Nanobody variants against a bacterial GrpB family protein

The target, a GrpB family protein from bacteria: MSRHNYAGRKYEVVAYDPEWPKLFELEASRLRLTFGEDALMIEHIGSTSVPGLDSKPTVDILITVKDIATVESHVLDMESIGYKHLGEYVKPGTHLFVKERPDNADRLFNVHVFPSDHPHVQDMLKLRDYFRTHPEEVTKYMNLKRELFEKYPDDYGQYRRFKDEYMEELKKRII

The starting nanobody, numbered sequentially along its chain: QVQLQESGGGLVQPGGSLRLSCAASGTISGLDGMGWYRQAPGKERELVASIDYYGFKSYAESVEGRFTISRDNVKNTLYLQMNSLKPEDTAMYYCRDFDTNSWGQGTQVTVSS

Predicted structure:
């Protein structure tokens, strides 16, 4: 597997890799077997799900289930295929499993398990689908992040402030 | 690594309010989001409020409508405004940075008459 570098530097953010959807499809097949009929939906989400979007090379996967309590019955099977269960994470009532890369401790997969009626399931999918169908918005977002990094290289608070302002405006348009 | 310090806990009567703060310092990421957990005696730690990577705020059903999470990016501080407090809100409250998987040391909230 080819590794992407920027002028001999290793950074957390890399150019979009068209192998990411293929990694998703392979892992989704394993996850379908592991969760069985409890998995109502398995979706590629996050930055790696958007063609042309540079991002961390972590593949984020959404699984929806009818009852979040069923996650505990799958923990041993998930561990047997290399996942660590982090429990309730990021959103109340949802669980995270992580699989690290075999050659280092960086995350290869994040598997986010949500109740199917969780209010943010549709919001996440709408945001992904908007970026997938609006490459000019992807370019705008990447240019903004680059400008903010150049302007505020040591001030993550200002970086986040302006990035958050962009994201709040975008969400008002599409959600 | 990010360093997280909670403050603002204390003793309050039922129906009262408190605002918790979580000051973040060191190598700051916070881009994957942050949240507030709580742990009551004899109970497991539960996530009660969060702001995710995209800025979505979400709340546990037990606190929805009473608690409000917010973030001041200039001060690099996460807040939890807790209104209409009940005895069942008594717990140690922790903030967590989801990017670095880092925890604060916690601040105690006690709701009693």
């Amino acid at each position: 597997m080819s590794r992407h570098n920027y002028a001999g530097r290793k950074y957390e953010v890399v150019a979009y890799d068209p192998e990411w959807p293929k990694l998703f499809e392979l892992e989704a097949s394993r996850l379908r077997l592991t969760f069985g009929e409890d998995a109502l939906m398995i979706e590629h989400i996050g930055s790696t799900s958007v063609p042309g979007l540079d991002s961390k090379p972590t593949v984020d996967i959404l699984i929806t289930v009818k009852d979040i309590a069923t996650v505990e019955s799958h923990v041993l099977d998930m561990e047997s295929i290399g996942y660590k269960h982090l429990g309730e994470y990021v959103k109340p009532g949802t669980h995270l499993f992580v699989k690290e890369r075999p050659d280092n401790a960086d995350r290869l997969f994040n598997v986010h398990v949500f109740p199917s009626d969780h209010p943010h399931v549709q919001d996440m999918l709408k945001l992904r689908d908007y970026f997938r169908t609006h490459p000019e918005e992807v370019t705008k977002y990447m240019n903004l992040k680059r400008e903010l990094f150049e302007k505020y290289p040591d001030d993550y608070g200002q970086y986040r402030r302006f990035k958050d302002e962009y994201m709040e405006e975008l969400k008002k348009r599409i959600i | 690594q990010v360093q997280l310090q909670e403050s603002g806990g204390g003793l309050v009567q039922p129906g009262g309010s408190l605002r918790l703060s979580c000051a973040a310092s060191g190598t700051i990421s916070g881009l994957d989001g942050m949240g507030w957990y709580r742990q009551a005696p004899g109970k497991e730690r539960e996530l009660v409020a969060s702001i995710d990577y995209y800025g979505f705020k979400s709340y546990a059903e037990s606190v929805e409508g009473r608690f409000t999470i917010s973030r001041d990016n200039v001060k690099n501080t996460l807040y939890l405004q807790m209104n209409s407090l009940k005895p069942e809100d008594t717990a140690m409250y922790y903030c967590r940075d989801f990017d670095t998987n880092s925890w604060g040391q916690g601040t105690q909230v006690t709701v009693s008459s």

All structures and outcomes here are computed, so the verdicts reflect predicted interface scores and not measured affinities.

The first variant changed the nanobody's tyrosine 54 to phenylalanine in CDR2, and aspartate 99 to tyrosine and asparagine 101 to methionine in CDR3. Tyr54 had rested on the target's Leu127 and Met167, Asp99 had formed a salt bridge with its Lys56, and Asn101 had grazed its Tyr89. The variant ranked far lower than the start. It could not be placed reliably, leaving no contacts to explain why.

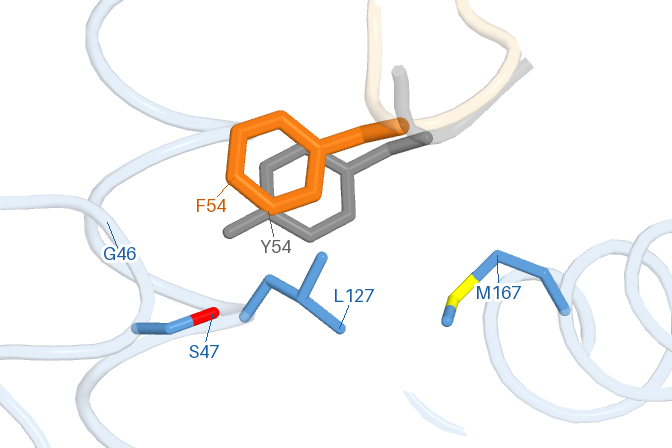
Tyrosine 54 to phenylalanine, overlaid on the earlier pose near target Leu127 and Met167, with the old side chain gray, the new one orange and target residues blue. In every panel, a dashed line is a polar contact in that particular model; some don't hold up in repeat predictions, and the text doesn't count them.

Again from the start, isoleucine 28 went to tyrosine and leucine 31 to glutamine in CDR1, and lysine 57 to leucine in CDR2. Ile28 had packed against target Tyr156, while the other two had only glancing contacts. This set was predicted to be helpful and became the working design. Gln31 settled against target Tyr11 and Tyr156, whereas Tyr28 and Leu57 made little contact. The glutamine's packing may have contributed, but no change was tested alone.

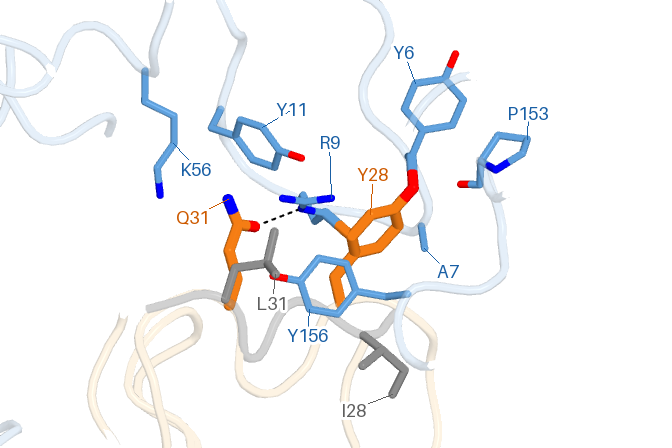
Leucine 31 to glutamine and isoleucine 28 to tyrosine, with target Tyr11 and Tyr156.

Next came glycine 55 to leucine in CDR2, with aspartate 99 to tyrosine and asparagine 101 to methionine again. The backbone of Gly55 had hydrogen-bonded to target Lys171, and Asp99 had paired with target Lys56. The result was far inferior by the score. Leu55 kept its backbone bond and all three new side chains found packing, but the salt bridge and hydrogen bonds to target Glu88 and Tyr141 disappeared. Added bulk apparently did not repay the lost polar contacts.

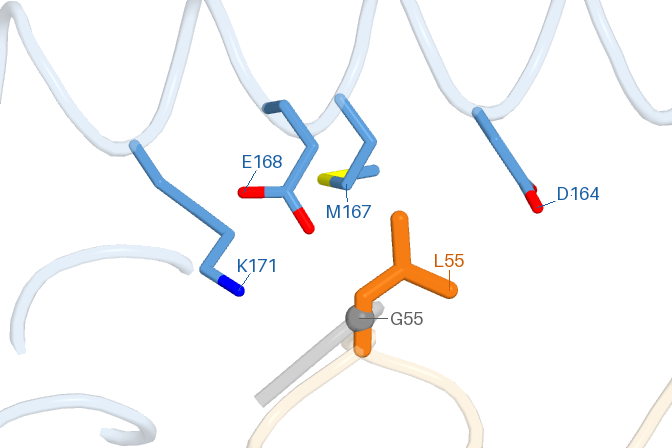
Glycine 55 to leucine, beside target Asp164, Met167, Glu168 and Lys171.

Glycine 30 to proline in CDR1 was combined with tyrosine 54 to phenylalanine and, in CDR3, phenylalanine 98 to isoleucine. Gly30 had skimmed target Tyr156 and Arg160, Tyr54 still lay on target Leu127 and Met167, and Phe98 had packed on target Tyr89 and Val90. These changes were expected to reduce affinity sharply. The nanobody shifted, and Phe54 reached target Ile45, Asp60, His112 and Met124. Ile98 lacked its predecessor's backbone bond to target Tyr89, and Ser29 lost one to target Arg160, possibly because the neighboring proline constrained the loop.

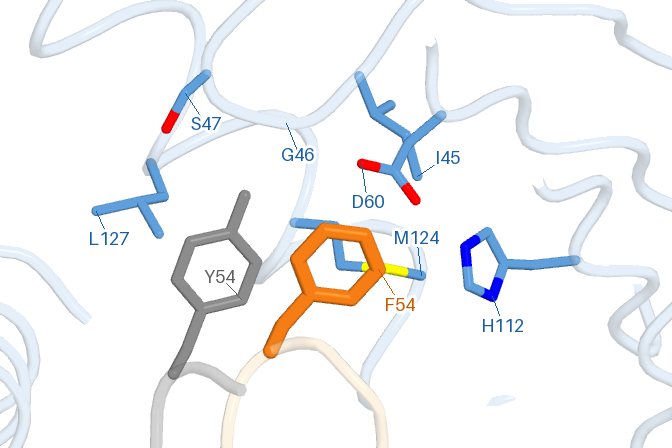
Tyrosine 54 to phenylalanine, among target Ile45, Asp60, His112 and Met124.

Another variant took tyrosine 28 to valine, serine 58 to glycine in CDR2, and phenylalanine 98 to tyrosine. Tyr28 had been peripheral, Ser58 had met target Lys91 and Pro92 and hydrogen-bonded to its His120, and Phe98 had lain against its Tyr89 and Val90. It ranked well below the working design. Val28 gained packing, but Gly58 hardly reached the target and Tyr98 kept only its packing on target Tyr89. A weaker hold on that target loop is a plausible cause.

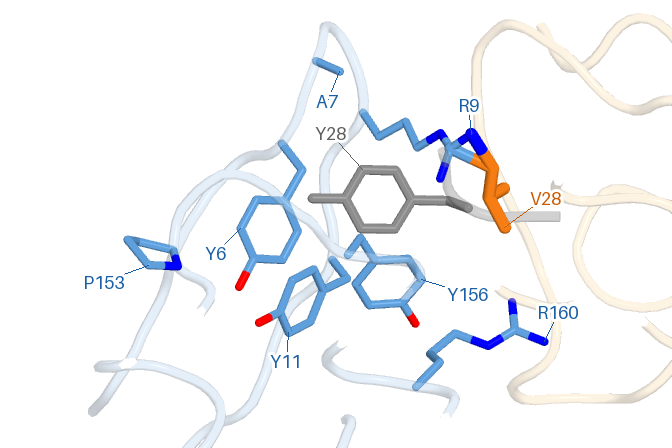
Tyrosine 28 to valine, near target Arg9 and Tyr156.

Tyrosine 28 to asparagine and glycine 30 to alanine, both at lightly engaged positions, accompanied aspartate 52 to asparagine in CDR2. Asp52 had made a salt bridge with target Lys91. The combination was predicted to be very harmful, and no dependable pose emerged. Neutralizing the aspartate may have mattered, though the CDR1 changes could also be responsible.

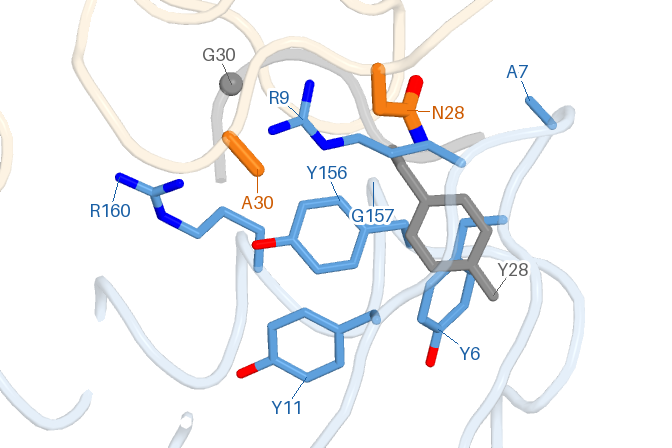
Tyrosine 28 to asparagine and glycine 30 to alanine, near target Tyr156 and Arg160.

Tyrosine 28 to valine was then paired with tyrosine 53 to phenylalanine in CDR2 and arginine 96 to valine in CDR3. Tyr53 had hydrogen-bonded to target Tyr141, and Arg96 had leaned on target Tyr89. By the score, this variant was much inferior. Val28 packed against target Tyr6 and Tyr156, but Phe53 and Val96 only brushed the surface, suggesting that the hydroxyl or the arginine's reach had been useful.

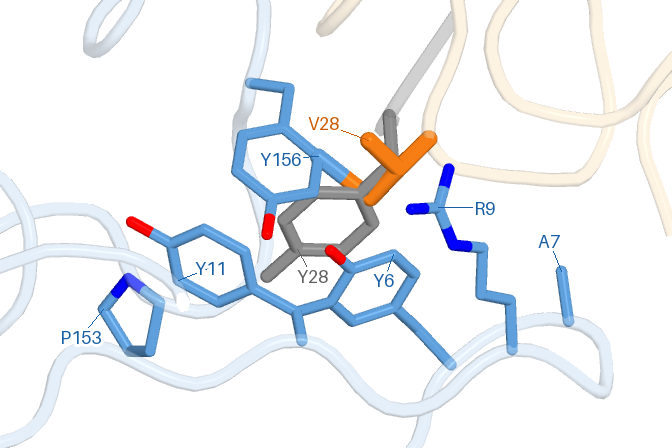
Tyrosine 28 to valine, with target Tyr6 and Tyr156.

Arginine 96 to valine recurred with tyrosine 59 to leucine in CDR2 and aspartate 99 to glutamine. Tyr59 had scarcely met target Pro92, while Arg96 and Asp99 had engaged target Tyr89 and Lys56, respectively. The variant ranked lower. Leu59 stayed marginal, Val96 had no lasting contact, and neutral Gln99 gave up the salt bridge. The thinner CDR3 contact probably accounted for the decline.

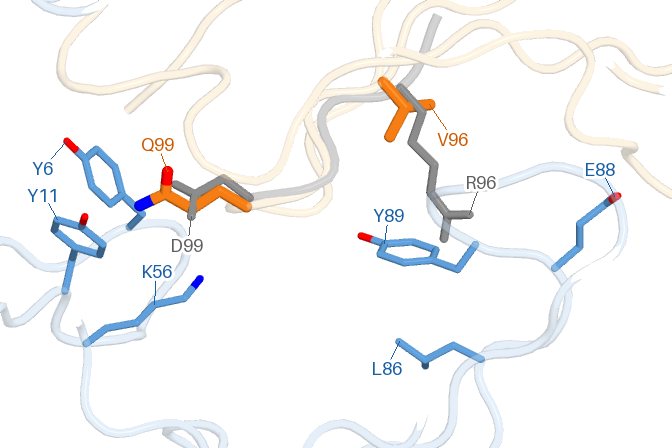
Aspartate 99 to glutamine and arginine 96 to valine, with target Lys56 and Tyr89.

Aspartate 52 to glutamate, serine 58 to glycine and aspartate 97 to glutamate followed. Asp52 and Ser58 had both contacted target Lys91, and Asp97 in CDR3 had grazed target Tyr89. A large reduction in affinity was predicted, and the model found no convincing pose. Charge was conserved, so the longer acids or the missing serine side chain may have spoiled the fit.

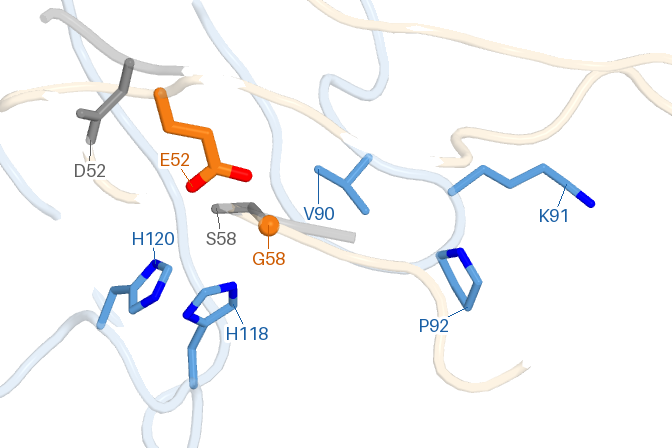
Serine 58 to glycine and aspartate 52 to glutamate, near target Lys91 and His120.

The next variant returned tyrosine 28 to isoleucine and glutamine 31 to leucine, and changed tyrosine 54 to phenylalanine. Tyr28 had made little contact, Gln31 had packed on target Tyr11 and Tyr156, and Tyr54 on target Leu127 and Met167. This was expected to enhance affinity, and it became the working design, retaining Leu57. The pose shifted, with Ile28 and Leu31 at the margins and Phe54 against target Ile45, Asp60 and Met124, its backbone still bonded to target Lys171. Ser29 and Ser50 gained hydrogen bonds to target Lys56 and Tyr89. A ring without a hydroxyl may suit this partly nonpolar site, but the earlier Phe54 variants had ranked far lower, so the accompanying residues evidently mattered.

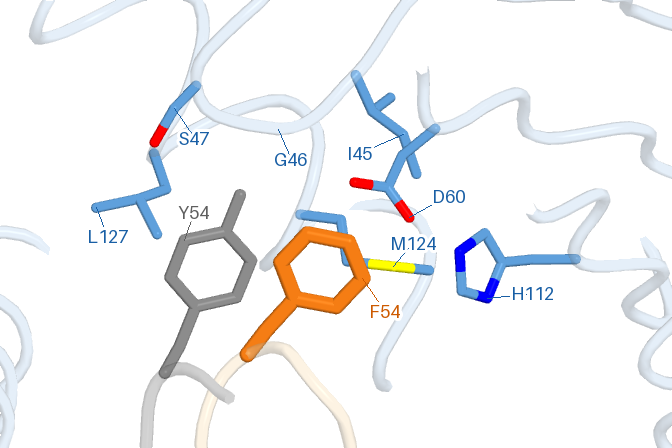
Tyrosine 54 to phenylalanine, with target Ile45, Asp60 and Met124.

On this background, isoleucine 28 went to leucine, serine 50 to histidine in CDR2, and phenylalanine 98 to tyrosine. Ile28 had skimmed target Tyr156, Ser50 had bonded to the backbone of target Tyr89, and Phe98 had packed on that tyrosine. The changes were predicted to be strongly harmful. Leu28 reached target Arg9, but His50 and Tyr98 retained only faint contacts. One or both larger side chains probably fitted poorly beside the target's Tyr89 loop.

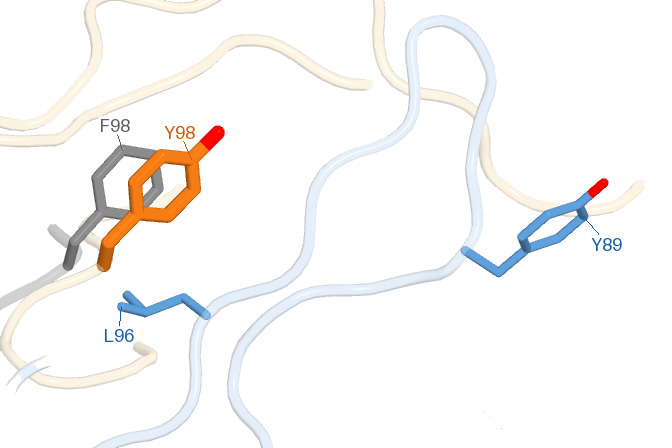
Phenylalanine 98 to tyrosine, beside target Tyr89 and Leu96.

Serine 29 to asparagine in CDR1 came with phenylalanine 54 to isoleucine and tyrosine 59 to phenylalanine. The backbone of Ser29 had bonded to target Lys56, Phe54 had occupied the site at target Ile45 and Met124, and Tyr59 had been marginal. This variant ranked far lower. In a shifted pose, Asn29 bonded to target Tyr156 instead, Ile54 kept only its backbone bond, and Phe56 left target Lys171 and Ile175. Hydrophobicity alone seemed insufficient at position 54.

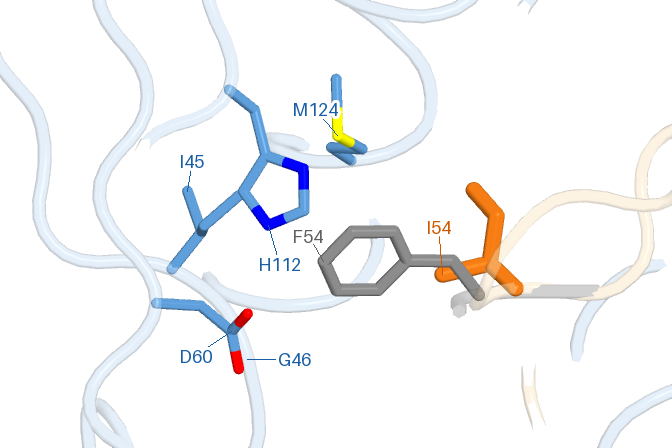
Phenylalanine 54 to isoleucine, near target Ile45, Asp60 and Met124.

Serine 29 to histidine, aspartate 52 to threonine and serine 58 to asparagine were tried together. Ser29 had bonded to target Lys56, Asp52 and Ser58 now lay on target Val90, and Ser58 also bonded to the backbone of target Lys91. The outcome was greatly inferior by the score. Thr52 and Asn58 stayed against target Val90, but both hydrogen bonds vanished, suggesting that small serines fitted those positions better.

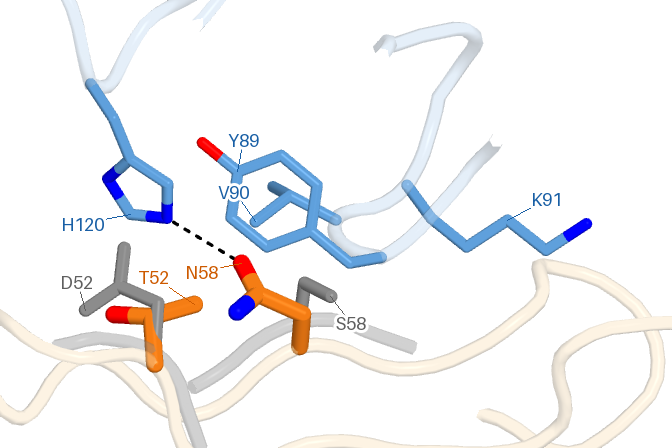
Serine 58 to asparagine and aspartate 52 to threonine, with target Val90 and Lys91.

Leucine 31 to glutamate joined phenylalanine 54 to histidine and phenylalanine 56 to serine in CDR2. Leu31 had grazed target Arg160, Phe54 had sat by target Ile45 and Met124, and Phe56 had packed on target His120, Asp123, Lys171 and Ile175. Affinity was expected to fall steeply. The nanobody moved, His54 went to target Arg161 and Asp164, Ser56 lost steady contact, and Asp32 lost its salt bridge with target Lys56. New packing by Glu31 apparently could not replace the two nonpolar rings.

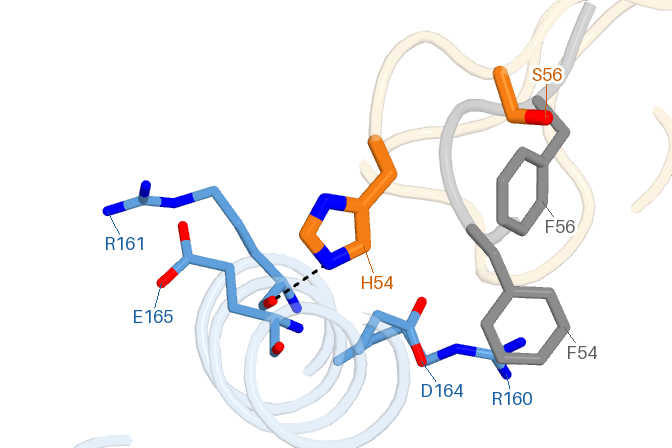
Phenylalanine 54 to histidine and phenylalanine 56 to serine, with the old binder overlaid on the new pose near target Arg161 and Asp164.

Aspartate 32 to glutamate in CDR1 was combined with serine 50 to tyrosine and tyrosine 53 to asparagine. Asp32 had engaged target Lys56 and Tyr156, Ser50 the backbone of target Tyr89, and Tyr53 target Arg107 and His112. The variant ranked far below the working design and had no trustworthy pose. Each change resized a hydrogen-bonding side chain, so any could have been responsible.

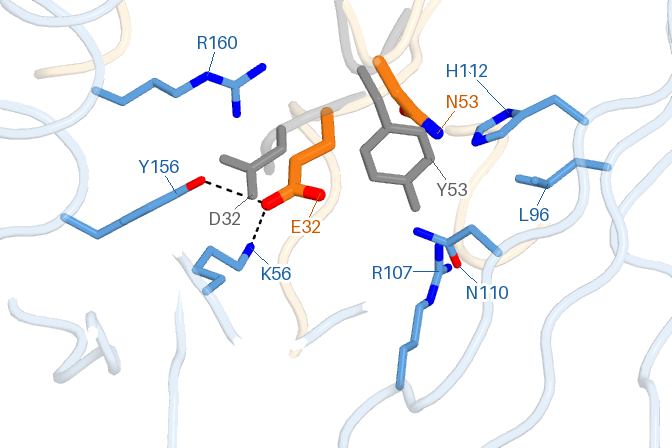
Aspartate 32 to glutamate and tyrosine 53 to asparagine, with target Lys56, Arg107, His112 and Tyr156.

Aspartate 32, serine 58 and asparagine 101 were each changed to tyrosine. They had contacted the target's Lys56 and Tyr156, Val90 and Lys91, and Leu86, respectively. This was predicted to be highly harmful, and the binding position was uncertain. Crowding and loss of the acid are possible explanations.

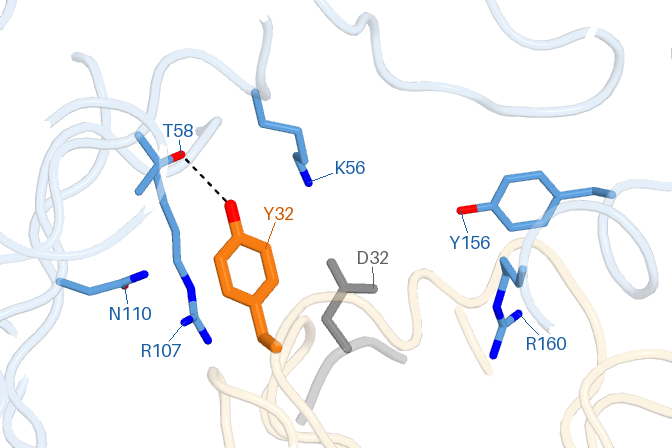
Aspartate 32 to tyrosine, near target Lys56 and Tyr156.

The best design overall differed from the start only by tyrosine 54 to phenylalanine and lysine 57 to leucine, neither tested alone. It ranked far higher than the start, with a confidently predicted interface.

Its sequence: QVQLQESGGGLVQPGGSLRLSCAASGTISGLDGMGWYRQAPGKERELVASIDYFGFLSYAESVEGRFTISRDNVKNTLYLQMNSLKPEDTAMYYCRDFDTNSWGQGTQVTVSS

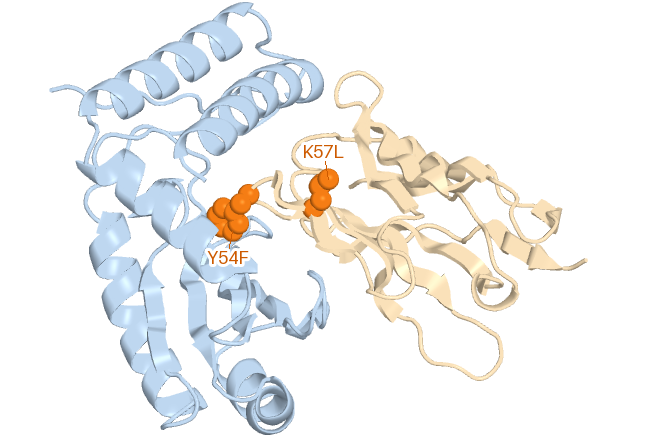
The final complex, with the target pale blue, the nanobody pale orange and side chains differing from the start as orange spheres.

For this target, the predictions favor an aromatic CDR2: Phe54 against target Ile45 and Met124, Phe56 against the helical residues His120, Asp123, Lys171 and Ile175, and Tyr53 hydrogen-bonding to target Arg107. Along the target loop from Glu88 to Lys91, they favor small hydroxyl side chains at nanobody positions 50 and 58, aspartate at 52, and packing by Leu47 and Phe98. A short acid at nanobody position 32 suits target Lys56, and CDR3 fared best with Arg96 and Asp99 retained. Framework Tyr37, Arg71 and Asn73, never varied, supplied polar contacts with target Glu88, Arg160 and Asp164. With the caution that changes always came in groups, the predictions argue against replacing the serines, removing the aromatic rings, altering Phe98, or trading polar contacts for bulk.